# Side-chain changes in a nanobody against a Stenotrophomonas SecDF P1 head protein

The starting design is a 124-residue nanobody (VHH) that sits with its CDR2 against a loop and neighbouring strands of the target, a SecDF P1 head subdomain-containing protein from Stenotrophomonas. All structures here are models, and effects on binding are predicted from them rather than measured.

Target sequence: MRGYLLVVMMLTCAALAGCAETRQAVGLSAEPAGAPPLAQARILMREVDETGNPHSTPLKNRDGTPLLLKEPPLVTTADVALVALVMDATGKPMLQVQMTDAAAPRLLAATQARIGRRVAFSVGDRVLTVATIRGPFGASMQVAGLEDAGDAQRMYTEITGKAL

Starting design: QWQLVESGGGLVQAGGSLRLSCTASGRSLSTYNVGWYRQTAGNEREWVAYIFVSGRTFYADSVKGRFTISRDNAKNTVYLQMNSLKPEDTAVYYCAAIPAYYPVYGDSEIYDSWGQGTPVTVSS

Residues are numbered sequentially along each chain, without an antibody numbering scheme.

Binder S54 and R56 hydrogen-bond to the backbone of the target loop, while binder F52, V53 and F58 together cover target T51, G52, P58, P66 and L68. Binder W47 and Y50 also rest on target P66. Elsewhere, binder N33 bonds to the backbone of target E50, binder Y101 leans on target T51, and binder D61 forms a salt bridge with target K60.

Each step mutates the template, meaning the best design so far, and is compared with it.

## 1. Y105→H

Binder Y105, in CDR3, has no stable contact with the target. With histidine, the modelled interface improves, and the mutation enters the template. H105 only grazes target R118, so the contacts explain little, though the smaller ring may fit more easily there.

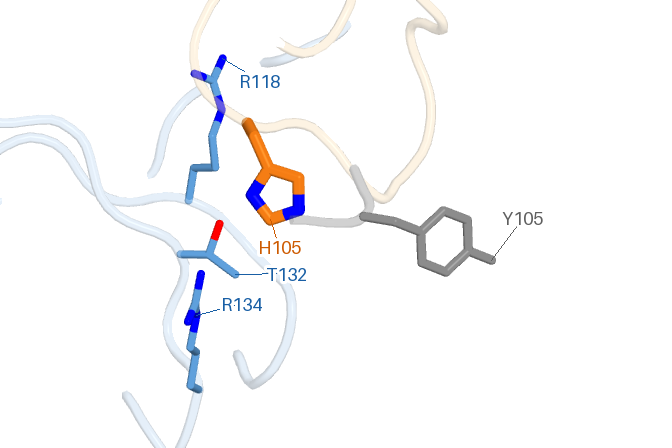
Y105→H near target R118, T132 and R134, with the old binder laid onto the new pose, the old side chain gray, the new one orange and target residues blue. Throughout, dashed lines are the polar contacts of just the one model drawn; only those that persist from model to model count as bonds in the text.

## 2. F58→W

Binder F58, in CDR2, lies against target P58, P66 and L68. Tryptophan is computed to be strongly unfavorable, and F58 stays. The variant has no reliable modelled pose, possibly because the double ring is too bulky for this nonpolar patch.

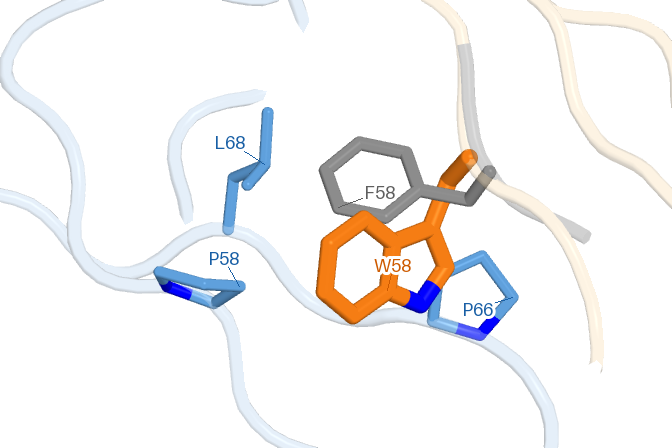
F58→W beside target P58, P66 and L68.

## 3. F52→V

In CDR2, binder F52 spans target T51 and G52 in the loop and L68 in a strand. The modelled interface deteriorates sharply with valine, leaving the template unchanged. No dependable placement emerges, and a short, branched side chain probably cannot bridge loop and strand.

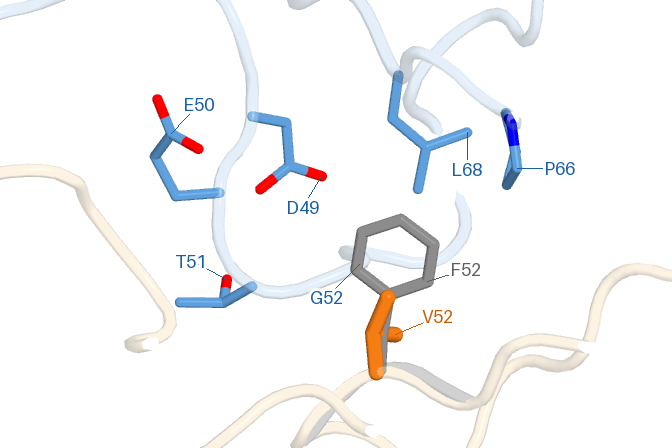
F52→V laid onto the earlier pose, near target T51, G52 and L68.

## 4. F58→H

Histidine replaces the binder phenyl ring that rests on target P58, P66 and L68. The computed effect is very unfavorable, so the mutation is dropped. The pose becomes uncertain. Since both a larger ring and a smaller, polar one fare badly, the patch seems to suit phenylalanine's size and hydrophobicity.

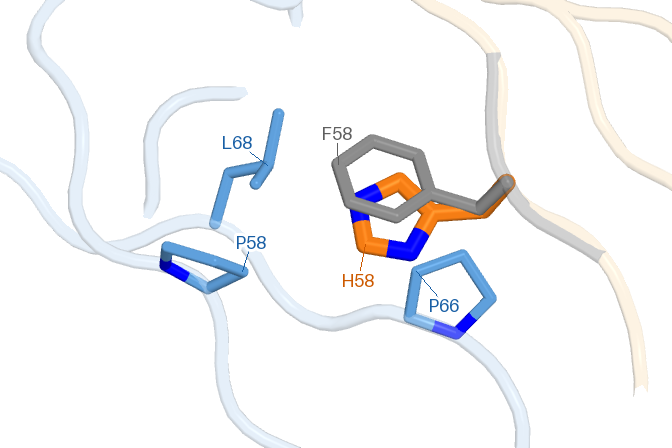
F58→H laid onto the earlier pose, beside target P58, P66 and L68.

## 5. S54→D

Binder S54, in CDR2, hydrogen-bonds to the backbone of target T51 and G52 and nestles against G52. Aspartate makes the modelled interface deteriorate severely, and serine is retained. The variant cannot be placed with confidence. A carboxylate cannot donate a hydrogen bond as a hydroxyl does, and its charge is likely costly near backbone carbonyls.

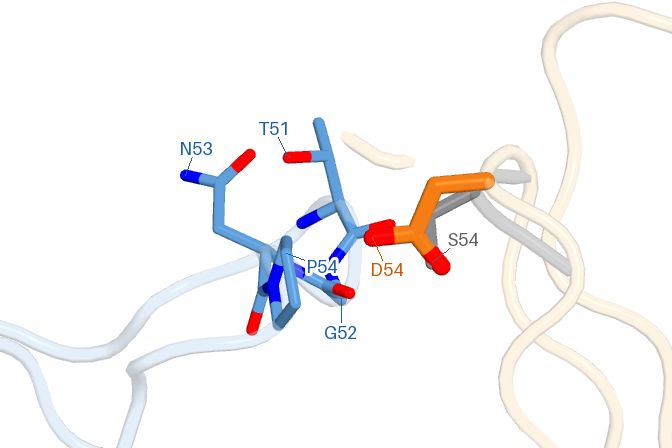
S54→D laid onto the earlier pose, with target T51, G52, N53 and P54.

## 6. I98→K

Binder I98, in CDR3, makes no consistent target contact. Lysine is computed to be strongly favorable and joins H105 in the template. K98 lies close to target R118, a like charge, so its contacts do not account for the gain. Attraction to nearby target E50 is conceivable, but no salt bridge is seen.

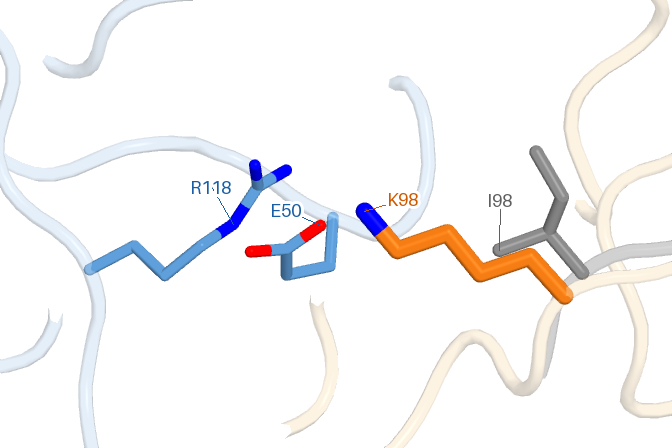
I98→K with target E50 and R118.

## 7. F52→L and R56→Q

Binder F52 now rests on target E50, T51, G52 and L68. Its CDR2 neighbour R56 lies against target G52 and L68 and bonds to the backbone of N53 and S56. Together the mutations are computed to be highly unfavorable, and neither is kept. There is no trustworthy pose to inspect. Losing both the ring and the guanidinium may loosen the hold on the loop, but this step cannot divide the blame.

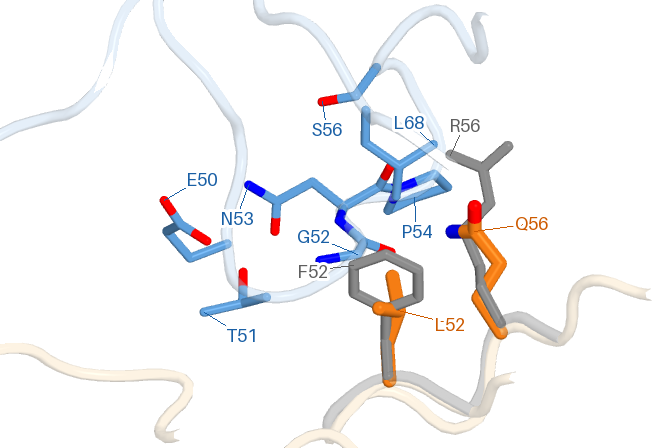
F52→L and R56→Q laid onto the earlier pose, near target E50 to P54, S56 and L68.

## 8. V53→G

Binder V53, in CDR2, presses against target T51. Without its side chain the modelled interface deteriorates greatly, so valine remains. G53 hardly reaches T51. Binder F52 trades target E50 for P66, binder Y102 loses its packing on E50, and binder K98 is no longer close to target R118. Valine probably both covers T51 and steadies CDR2.

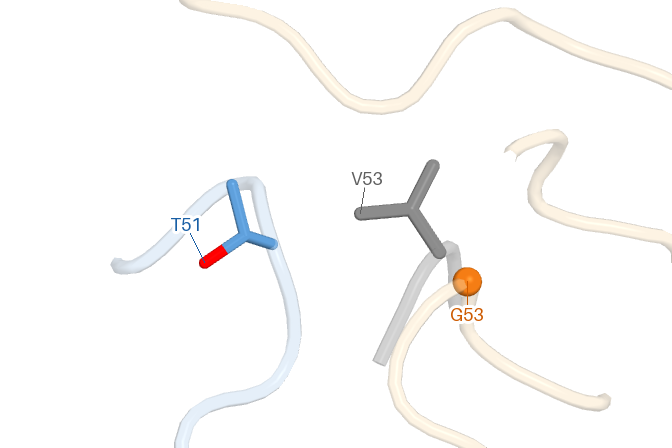
V53→G beside target T51.

## 9. R56→Y

Tyrosine replaces the binder arginine that touches target G52 and L68 and bonds to the N53 and S56 backbone. The change is computed to be strongly unfavorable and is discarded. Y56 covers target G52, P54 and L68 but makes neither hydrogen bond, suggesting that packing alone is insufficient.

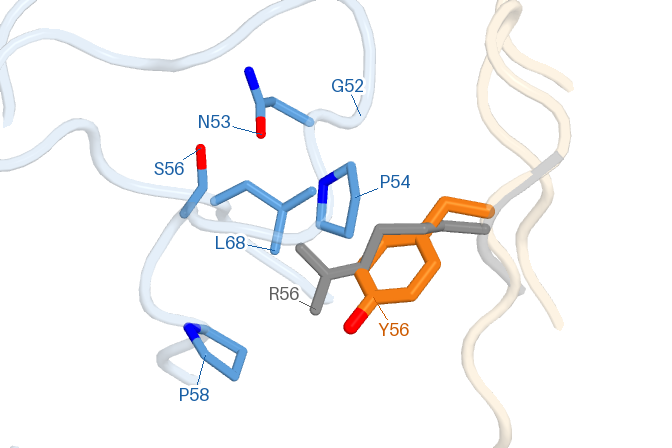
R56→Y among target G52, N53, P54, S56 and L68.

## 10. R56→E

This mutation reverses the charge of binder R56, a hydrogen-bond partner of target N53 and S56. The modelled interface deteriorates, and the template stands. The pose shifts, E56 rests only on target P54, and binder Y102 leaves target E50. A likely cause is that glutamate cannot donate to backbone carbonyls.

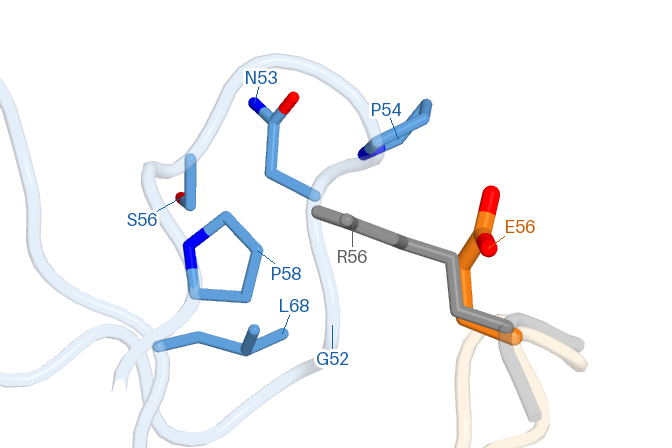
R56→E near target N53, P54 and S56.

## 11. R56→Q

Glutamine alone now replaces binder R56, which reaches target G52, N53, S56 and L68. It is computed to be unfavorable and is not adopted. Q56 merely brushes target G52, N53, P54 and L68, and binder Y102 again loses target E50. The amide can donate hydrogen bonds but is probably too short here.

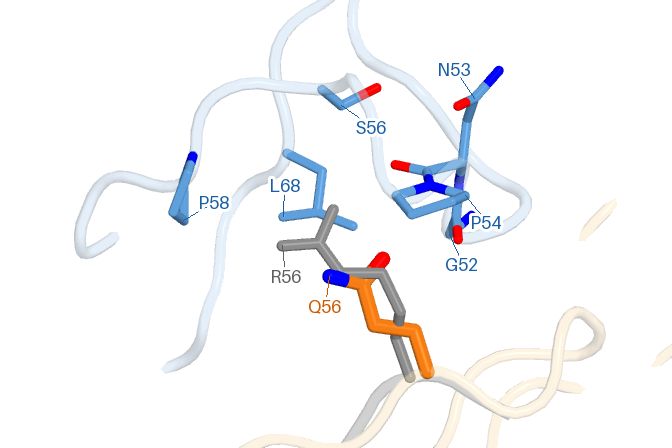
R56→Q with target G52, N53, P54, S56 and L68.

## 12. F52→H

Binder F52, lying over target E50, T51, G52 and L68, becomes histidine. A large deterioration of the modelled interface follows, and phenylalanine stays. No convincing pose is found. Taken with valine, this suggests that the site needs a side chain both large and nonpolar.

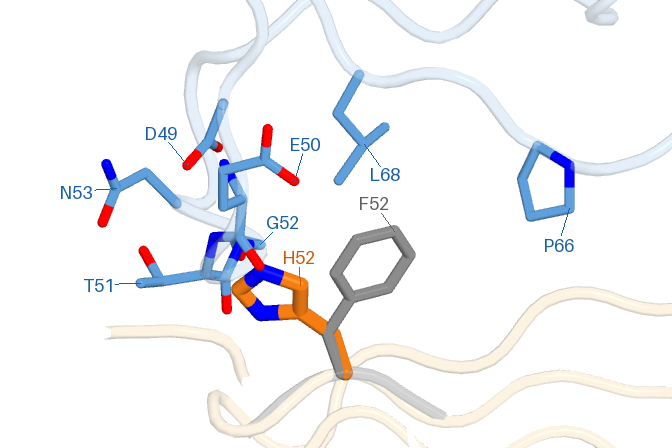
F52→H laid onto the earlier pose, near target E50, T51, G52 and L68.

## 13. R56→S

Serine shortens the binder side chain that runs past target G52 and L68 to bond with N53 and S56. The modelled interface deteriorates, so arginine is retained. Binder S56 touches target G52 and bonds to its backbone, while binder Y102 loses target E50. This nearer bond apparently compensates only in part.

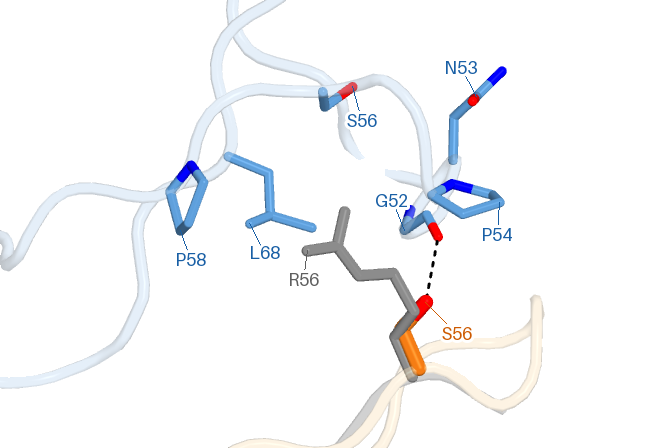
R56→S beside target G52, N53, S56 and L68.

## 14. R56→K

Binder R56, bonded to the backbone of target N53 and S56, is exchanged for another long, positive residue. Lysine is computed to be very unfavorable and is left out. It only skims target G52, N53, P54, S56 and L68. Arginine's flat, hydrogen-bonding guanidinium thus seems to matter more than charge alone. The contacts do not explain why lysine and tyrosine fare worse than glutamate.

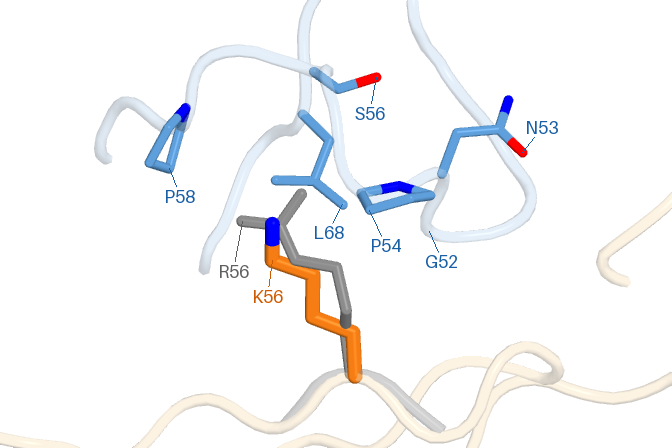
R56→K among target G52, N53, P54, S56 and L68.

## 15. N33→H and Y101→Q

Binder N33, in CDR1, bonds to the backbone of target E50, and binder Y101, in CDR3, leans on target T51. With both mutated, the modelled interface deteriorates steeply, and the pair is dropped. H33 keeps the bond and also meets T51, whereas Q101 has no lasting contact. Binder F52 exchanges target E50 for P66, and binder R56 loses target G52. Removing the tyrosine ring may be the cause, but neither mutation is tested alone.

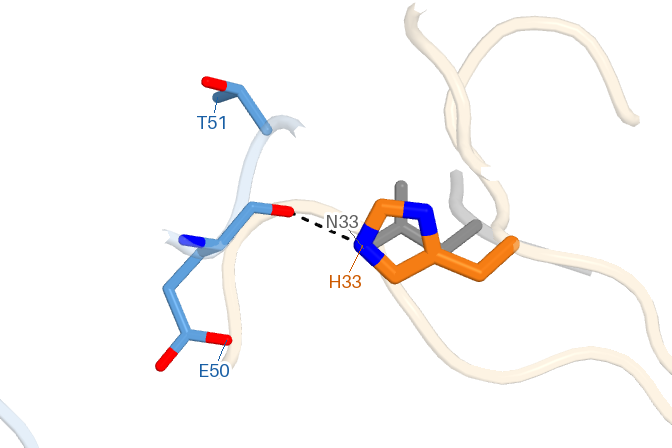
N33→H with target E50 and T51.

## 16. T57→A and V104→Y

Neither binder T57, in CDR2, nor V104, in CDR3, touches the target consistently. The pair is computed to be favorable, and both enter the template. The new residues also lack stable contacts, and binder Y102 loses target E50, so the contacts leave the gain unexplained. An effect on loop shape is possible, and neither mutation can be credited separately.

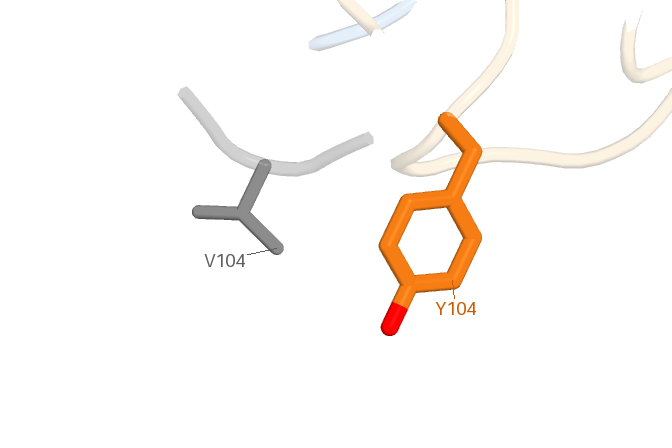
V104→Y, with the old binder laid onto the new pose and no target residue near enough to draw.

## The final design and what the target wants

The best design carries T57→A, I98→K, V104→Y and Y105→H. Its interface is confidently modelled and greatly improved over the start.

Final sequence: QWQLVESGGGLVQAGGSLRLSCTASGRSLSTYNVGWYRQTAGNEREWVAYIFVSGRAFYADSVKGRFTISRDNAKNTVYLQMNSLKPEDTAVYYCAAKPAYYPYHGDSEIYDSWGQGTPVTVSS

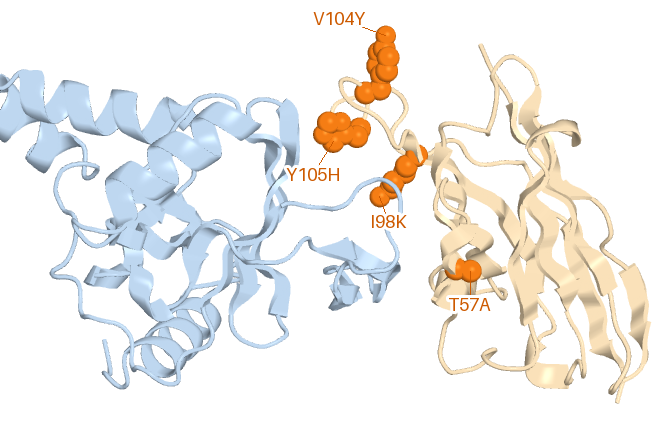
The final complex, with the target pale blue, the binder pale orange and side chains that differ from the start as orange spheres.

The predictions favor a CDR2 that hydrogen-bonds to the target loop's backbone while covering the nonpolar patch of P58, P66 and L68. On the binder, that means phenylalanines at 52 and 58, valine at 53, a small hydroxyl at 54 and arginine at 56. Binder N33, W47, Y50 and Y101 surround this core, though none is tested individually.

The computed gains come from the periphery, mainly CDR3. They favor lysine at 98, A57 with Y104, and histidine at 105, which in the final model rests on target E50 and R118 while binder Y102 meets target G116. The predictions argue against resizing either phenylalanine or making it polar, removing the side chain at 53, placing an acid at 54, changing N33 and Y101 together, or replacing R56, even with lysine.